Q: A tryptophan stands out at this site, on a helix near a patch of phenylalanines and aliphatic side chains. The target is a STAS/SEC14 domain-containing protein from Alphaproteobacteria, possibly just one domain of it.

Target sequence: MDADCAYRHCVGAIHGSVTLAVQRDMLWISVTKEAAGEDLLECFRHALASGHLATKMPTLVDLSSFTGNVDWQAIDQIRQLAPWGTGKGPRSRVAYVSRDSFFRFMLKIVEVLFPMTSHRQFDDQAHALEWLGEQR

The starting design is an 86-residue minibinder: NKKLTEEEKEIIKELKKEIKELEKELKELEKENEKRPEPSELRDAFIEAAQILINSFDKNSAEKTVKQLQSLVSAGKLMIKLIKAN

Structure prediction before any mutation:
Amino acid sequence: MDADCAYRHCVGAIHGSVTLAVQRDMLWISVTKEAAGEDLLECFRHALASGHLATKMPTLVDLSSFTGNVDWQAIDQIRQLAPWGTGKGPRSRVAYVSRDSFFRFMLKIVEVLFPMTSHRQFDDQAHALEWLGEQR
Amino acid sequence: NKKLTEEEKEIIKELKKEIKELEKELKELEKENEKRPEPSELRDAFIEAAQILINSFDKNSAEKTVKQLQSLVSAGKLMIKLIKAN
Repeated sequence: MDADCAYRHCVGAIHGSVTLAVQRDMLWISVTKEAAGEDLLECFRHALASGHLATKMPTLVDLSSFTGNVDWQAIDQIRQLAPWGTGKGPRSRVAYVSRDSFFRFMLKIVEVLFPMTSHRQFDDQAHALEWLGEQR
Repeated sequence: NKKLTEEEKEIIKELKKEIKELEKELKELEKENEKRPEPSELRDAFIEAAQILINSFDKNSAEKTVKQLQSLVSAGKLMIKLIKAN
């Protein structure tokens, strides 16, 4: 029986952190406070090098404690790391947990940068997980 | 509504100015690349979000407004980079 968590990596400090975990073939990302886009990029590079990160995984991004700004140069570098969302099977889903109504405009940019995945914002984790479970 | 400090007012003012300059540059690039629709969704989304945010600050804290404006500036710079690389 495999362990519940196959991979976990955290980058950051007191001003904010990024945690990336792979658990039961699902990607979990938590971004807190004013975490830098470079920390997120480092997490993705580390996870790809580990061999545990696939490009077509249901993903939950917890932004409920995020108070920083979005660094789109870092997001673009993440876009370039792999052919995200490609492969056989249904289109993979990325759920974002945030109550920030402005974030939906940011999602329009995300959809253009990552067109092979589906992106949706939710106010809470329970609804996000329900939507991610429908992918199966 | 909390009052903005003078420092916060200056930061917001400078970010608004930078966003307006990016809007102008994106519109000029649009005129020159009218037959290139691939980045048009990004450009339209940026312009819409920027206009809404610039005209609508009364519901956010100063700190949150600064973070949102910084995110838009970062997005505008990326869009210009992607348009020019094409």

How do they meet?

A: The binder's helix 2 lies against the target's Phe102, Phe105, Lys108 and Val112. Helix 3 runs from the target's loop residues Glu34, Asn69 and Asp100 past Trp72 to Leu113. None of these binders has been made or tested, so structures and binding effects alike are predictions. Each step mutates the running best, initially the starting design.

Q: How would you describe the impact of p.Glu48Ala, p.Leu53Gln and p.Ser74Ala on binding?

A: Negative, by the prediction. Binder position 48 loses its salt bridge to the target's Lys108, and 74 loses its hydrogen bond to the backbone of Trp72. Gln53 still meets the target's Phe102, but with a polar group. Any of these could contribute.

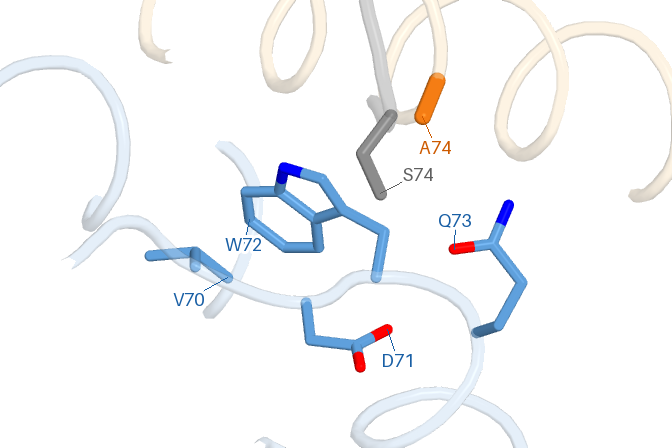
The p.Ser74Ala mutation beside the target's Val70, Asp71, Trp72 and Gln73, with the old side chain gray, the new one orange and the target's residues blue. Only one of the repeated predictions is pictured each time, with dashes for its possible hydrogen bonds; the text goes by what most predictions agree on, which may be fewer bonds.

Q: Can you tell me whether p.Leu72Phe, p.Lys77Glu and p.Leu78Ala improve affinity?

A: No, predicted affinity drops sharply, and the binder cannot be placed reliably. In the running best, its Leu72 rests on the target's Phe102 and Met106, Leu78 on Trp72, Asp76 and Leu113, and Lys77 grazes Gln73. Disturbing both leucines may be the problem, though the new contacts are unknown.

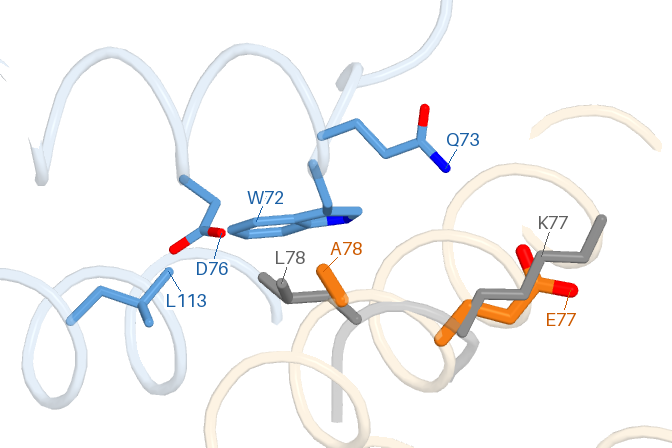
The p.Leu78Ala and p.Lys77Glu mutations near the target's Trp72, Gln73, Asp76 and Leu113.

Q: Would the p.Leu42Ala variant bind better or worse than the running best?

A: Better, as modelled, so it is carried forward. The leucine presses on the target's Val112, which alanine only brushes. Meanwhile the binder's Ala45 gains contact with the target's Phe105, and Ala49 with Phe102. Less bulk may let helix 2 settle onto the rings, outweighing a lost salt bridge from binder Lys67 to target Glu34.

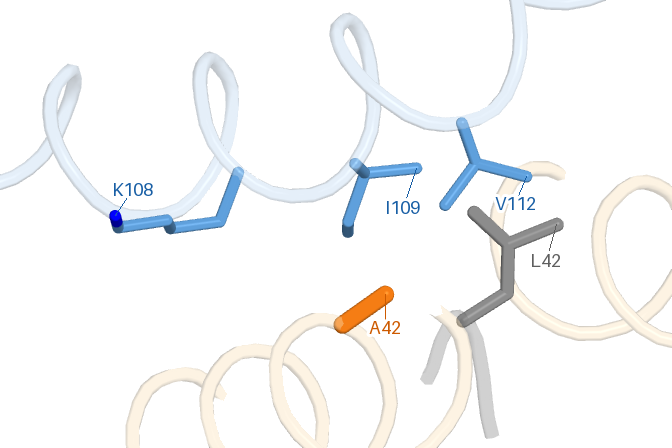
The p.Leu42Ala mutation facing the target's Lys108, Ile109 and Val112.

Q: What's the verdict on p.Ala75Ile?

A: Unfavourable, with much weaker binding predicted. This helix 3 alanine sits against the target's Trp72 and Ile109. Isoleucine also reaches Met106, but the binder's Ser71 loses its hydrogen bond to the target's Val70 backbone, and helix 2 loses some aromatic contact. The branched side chain probably acts as a wedge.

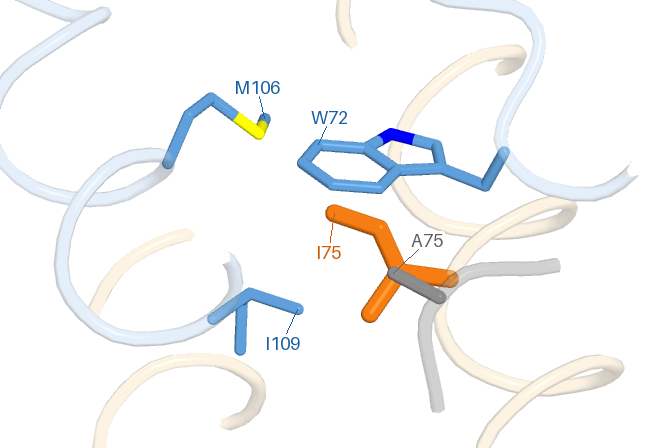
The p.Ala75Ile mutation among the target's Trp72, Met106 and Ile109.

Q: Will the target be bound less tightly after p.Glu38Met, p.Glu41Trp, p.Lys67Gln and p.Ser74Val?

A: Yes, far less tightly in the prediction, with no dependable placement. Replacing binder Glu41 removes an acid near the target's Glu111, but adds considerable bulk. Of the other original residues, Ser74 lies on the target's Trp72, while Glu38 skims Val112 and Lys67 skims Asn69. No single cause can be identified.

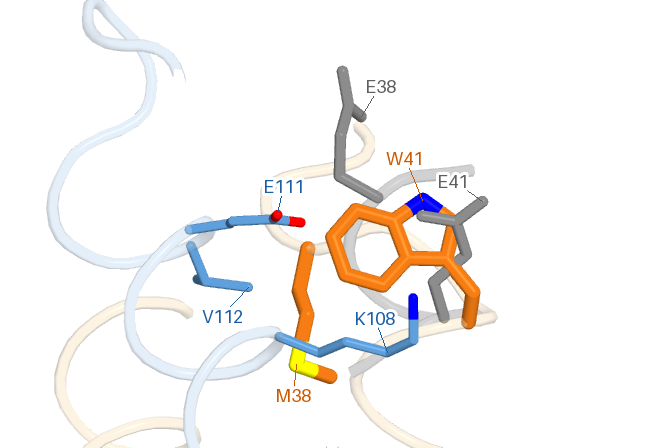
The p.Glu41Trp and p.Glu38Met mutations near the target's Lys108, Glu111 and Val112.

Q: State whether p.Met79Gln is favourable or unfavourable for binding.

A: Unfavourable, as computed. Both side chains lie against the target's Ile109, so the likely difference is chemical: an amide gives up water to sit on a hydrocarbon that offers no hydrogen bond in return.

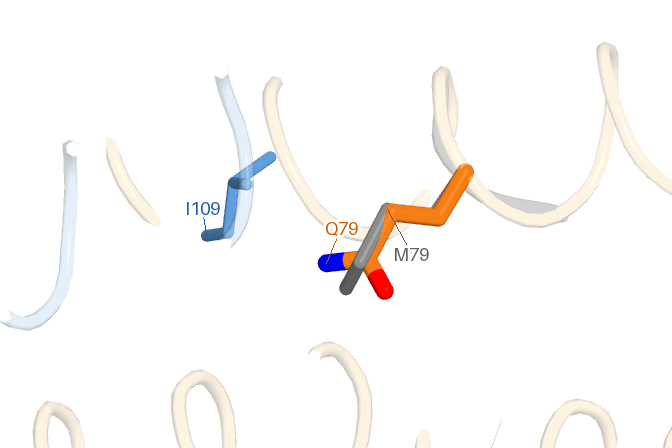
The p.Met79Gln mutation next to the target's Ile109.

Q: How would you describe the impact of p.Leu82Met?

A: Negligible, the prediction suggests. Methionine keeps leucine's contacts with the target's Arg79 and Leu113 and adds Val112, while binder Lys81 comes near the like-charged Arg79. Either hydrophobic side chain seems to suit this end of helix 3, and leucine stays.

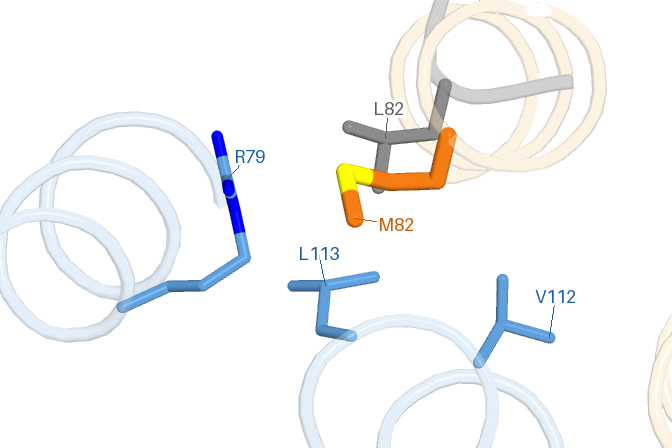
The p.Leu82Met mutation beside the target's Arg79, Val112 and Leu113.

Q: Do p.Glu48Tyr, p.Ala49Asn and p.Leu82Phe improve affinity?

A: No, predicted affinity falls steeply. Binder Tyr48 stays on the target's Phe105, and Phe82 adds Val112 to its neighbours. Asn49 hydrogen-bonds to the target's Phe105 backbone but gives up Phe102, while binder Ile52 comes off Phe105. Larger side chains may be crowding helix 2 away from the rings.

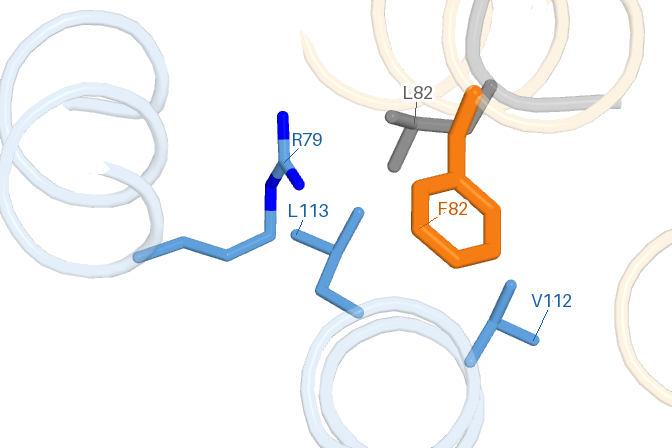
The p.Leu82Phe mutation beside the target's Arg79, Val112 and Leu113.

Q: Would a variant with p.Glu41Leu, p.Ala45Ser, p.Leu53Val and p.Met79Leu bind better or worse?

A: Better, in the model, and all four are kept. Binder Leu41 grazes the target's Lys108 and removes the like-charge pairing with Glu111. Ser45 retains contact with the target's Phe105 and Lys108, Val53 stays on Phe102, and Leu79 moves from Ile109 to Val112. Relief of repulsion is plausible, but no mutation is isolated.

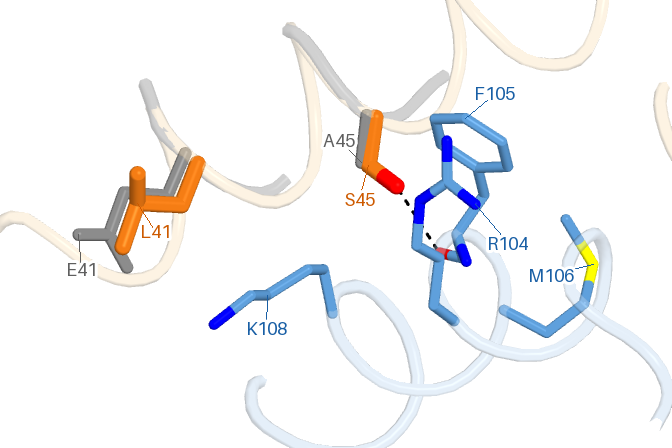
The p.Ala45Ser and p.Glu41Leu mutations near the target's Arg104, Phe105, Met106 and Lys108.

Q: What's the verdict on p.Glu28Gln, p.Gln68Asn and p.Ala75Ile?

A: Strongly unfavourable for predicted binding, and the binder shifts. Position 28, on helix 1, has no lasting target contact either way. Asn68 settles on the target's Phe102, and Ile75 adds Ile109 to its Trp72 contact, but binder Ser71 again loses its bond to Val70. The earlier result makes isoleucine the main suspect.

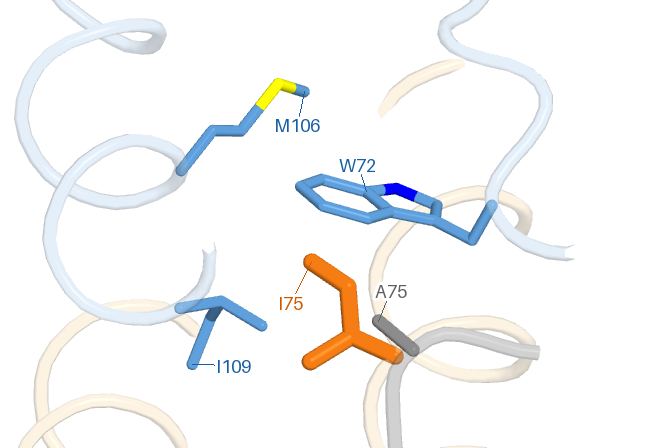
The p.Ala75Ile mutation with the target's Trp72, Met106 and Ile109.

Q: Will the target be bound less tightly after p.Ala49Leu, p.Ile52Thr, p.Lys67Leu and p.Ser71Val?

A: Yes, less tightly, as predicted. Binder Leu49 reaches further, to the target's Met106 and Ile109, Thr52 keeps both phenylalanines, and Leu67 rests on Asn69. Val71 lies against the target's Trp72 and Met106 and bonds to Trp72 through its backbone, but the bond to Val70 is gone. Extra hydrophobic contact may not compensate for losing serine's hydroxyl.

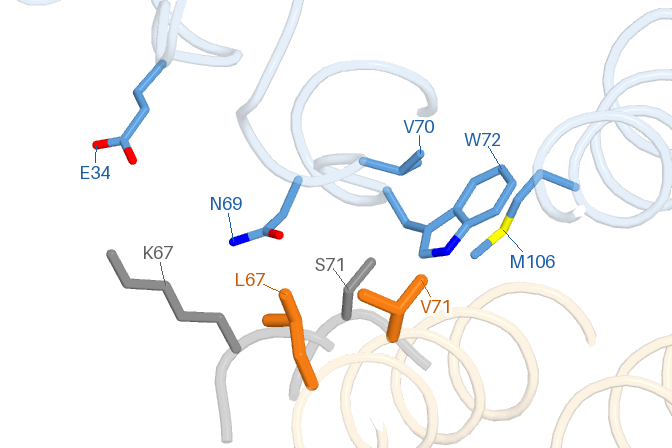
The p.Ser71Val and p.Lys67Leu mutations near the target's Glu34, Asn69, Val70 and Trp72.

Q: Is p.Ala75Ile alone favourable or unfavourable on this running best?

A: Very unfavourable, by the prediction. Isoleucine gains the target's Ile109, but binder Ser71 loses its bond to Val70 and Leu79 leaves Val112. The mutation has now been costly by itself in two backgrounds, suggesting there is little room beside the target's Trp72.

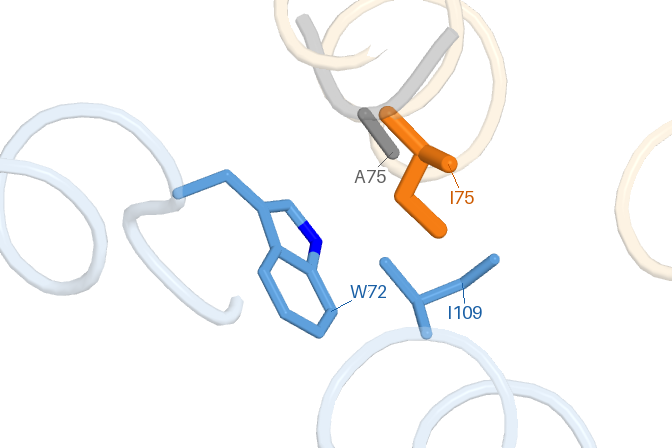
The p.Ala75Ile mutation between the target's Trp72 and Ile109.

Q: How would you describe the impact of p.Gln68Tyr, p.Ser71Gly, p.Ser74Ala and p.Lys81Arg?

A: Negative in the model, with the binder repositioned. Tyr68 gains hydrogen bonds to the target's Asp100 and Phe102 backbone, and Arg81 preserves lysine's salt bridge to Asp76. However, binder Gly71 keeps only a backbone bond to the target's Trp72, and Ala74 hardly reaches that residue. Losing the serines may outweigh tyrosine's new bonds.

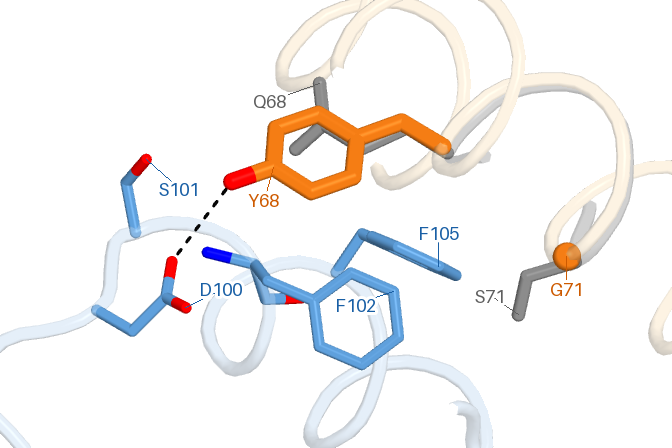
The p.Gln68Tyr and p.Ser71Gly mutations near the target's Asp100, Phe102 and Phe105, with the old binder laid onto the new pose.

Q: Can you tell me whether p.Glu48Thr, p.Ile52Ala and p.Gln68Asn improve affinity?

A: Yes, predicted affinity improves, and this becomes the running best. Though smaller, binder Thr48 still meets the target's Phe105, and Ala52 both phenylalanines. Asn68 sits on Phe102, which glutamine only brushed. Binder Ser45 gains the target's Ile109, Lys64 pairs with Asp100, and Lys67 makes a backbone bond to Asn69. Together, the shorter side chains probably allow a closer fit.

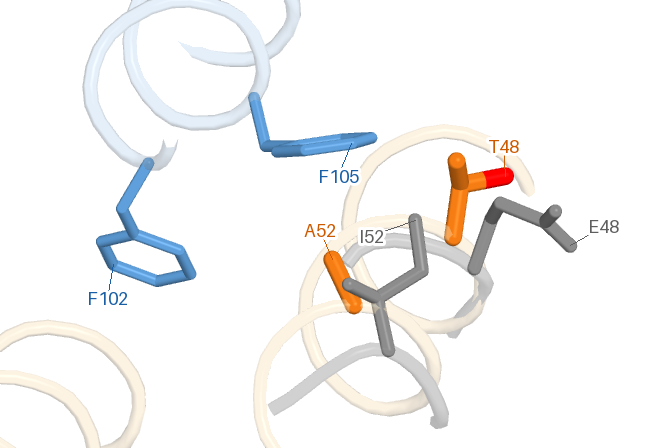
The p.Ile52Ala and p.Glu48Thr mutations against the target's Phe102 and Phe105, with the old binder laid onto the new pose.

Q: Would a variant with p.Glu38Asp, p.Ala42Gly and p.Leu82Val bind better or worse?

A: Much worse, as computed, though the contacts do not explain it. Binder position 38 remains clear of the target, 42 still skims Val112, and 82 still meets Leu113. All three new residues favour helices less, which might matter.

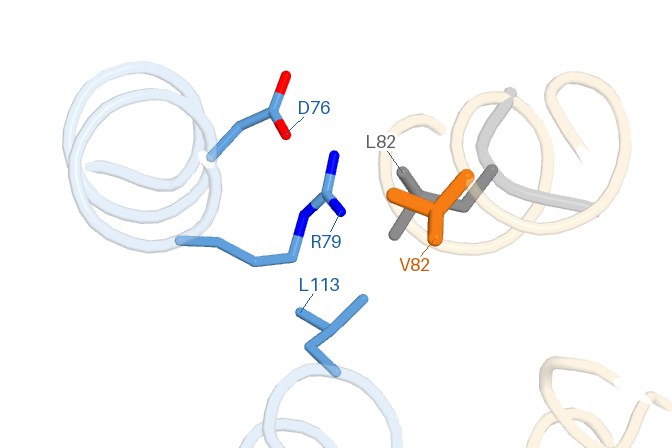
The p.Leu82Val mutation near the target's Asp76, Arg79 and Leu113.

Q: What's the verdict on p.Ser45Lys, p.Ala49Leu and p.Leu78Phe?

A: Unfavourable, with a large predicted loss. Binder Lys45 keeps the target's Lys108 but loses Ile109, and Phe78 has the same neighbours as leucine. Leu49 fills in against the target's Phe105, Met106 and Ile109, while binder Thr48 leaves Phe105 and Ala52 leaves Phe102. Added bulk may be lifting helix 2.

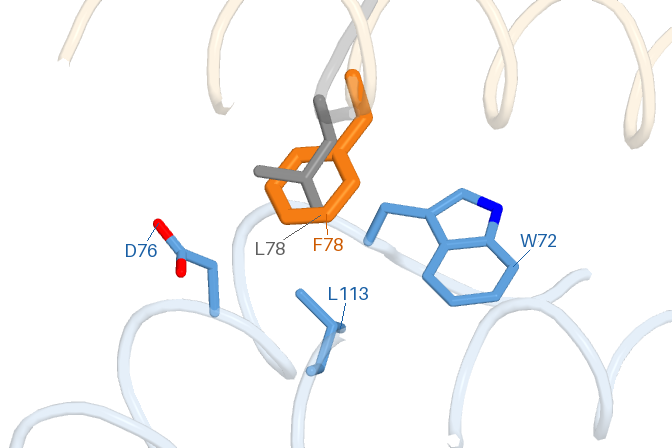
The p.Leu78Phe mutation among the target's Trp72, Asp76 and Leu113.

Q: Will the target be bound less tightly after p.Leu41Gly, p.Ala49Ser and p.Leu78Thr?

A: Yes, much less tightly, the model suggests. Binder Gly41 loses a light contact with the target's Val112, and Ser49 no longer brushes the phenylalanines. Thr78 keeps only the target's Asp76, giving up Trp72 and Leu113. That lost hydrophobic cover is a likely contributor.

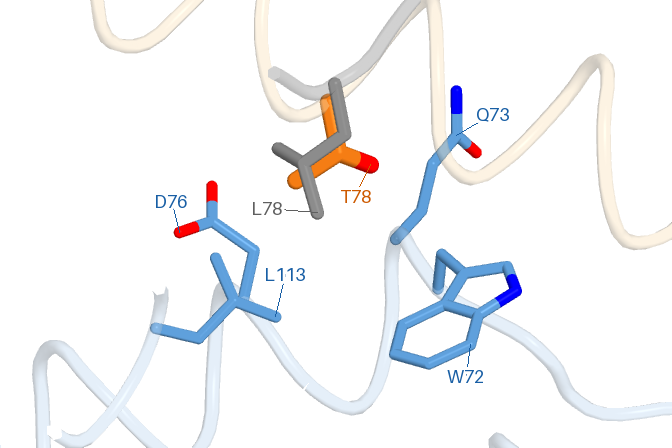
The p.Leu78Thr mutation near the target's Trp72, Gln73, Asp76 and Leu113.

Q: State whether p.Ala49Gly, p.Lys64Leu and p.Leu78Tyr are favourable or unfavourable.

A: Highly unfavourable in the prediction, and the pose moves. Binder Tyr78 keeps leucine's neighbours and hydrogen-bonds to the target's Asp76, while Gly49 only grazes the phenylalanines. Leu64 cannot pair with the target's Asp100, and binder Lys67 also loses Glu34. The new hydrogen bond may be poor compensation for those salt bridges.

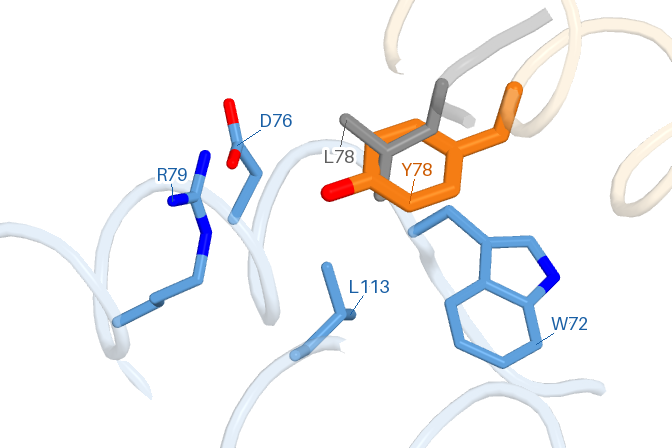
The p.Leu78Tyr mutation among the target's Trp72, Asp76, Arg79 and Leu113.

Q: Which design comes out best overall?

A: The one combining p.Glu41Leu, p.Leu42Ala, p.Ala45Ser, p.Glu48Thr, p.Ile52Ala, p.Leu53Val, p.Gln68Asn and p.Met79Leu. It is predicted to bind far better than the starting design, with a confidently modelled interface.

Its sequence: NKKLTEEEKEIIKELKKEIKELEKELKELEKENEKRPEPSLARDSFITAAQAVINSFDKNSAEKTVKNLQSLVSAGKLLIKLIKAN

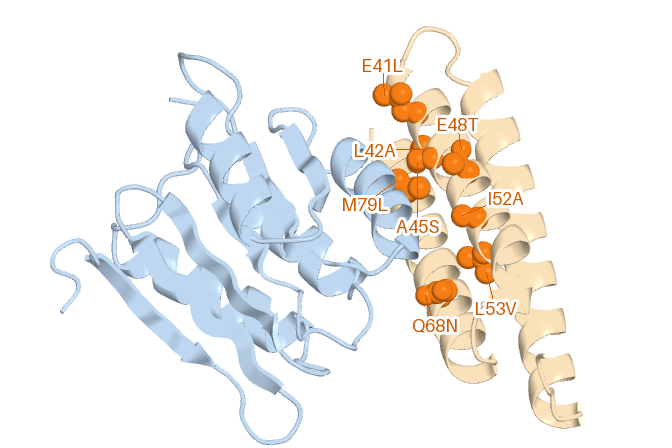
The whole final complex, with the target pale blue, the binder pale orange and the side chains that differ from the start as orange spheres.

Q: What does this target want from a binder?

A: The predictions favour compact side chains against its hydrophobic patch. On binder helix 2, that means alanine at 42, 49 and 52, with Ser45, Thr48 and Val53 along the target's Phe102, Phe105 and Ile109. On helix 3, it means Asn68 on the target's Phe102, and Ser71, Ser74 and Ala75 around Trp72, with Ser71 supplying hydrogen bonds.

Further along, they favour binder leucines at 78, 79 and 82, covering the target's Trp72, Ile109, Val112 and Leu113, with methionine about as good at 82. At the edges, the binder's Lys64, Lys67 and Lys81 pair with the target's Asp100, Glu34 and Asp76, respectively.

The clearest things to avoid in the binder are isoleucine at 75, glutamine at 79 and leucine at 42. Replacing Ala49, Ser71, Ser74 or Leu78, or keeping an acid at 41, also looks unpromising, though that evidence comes only from combined mutations.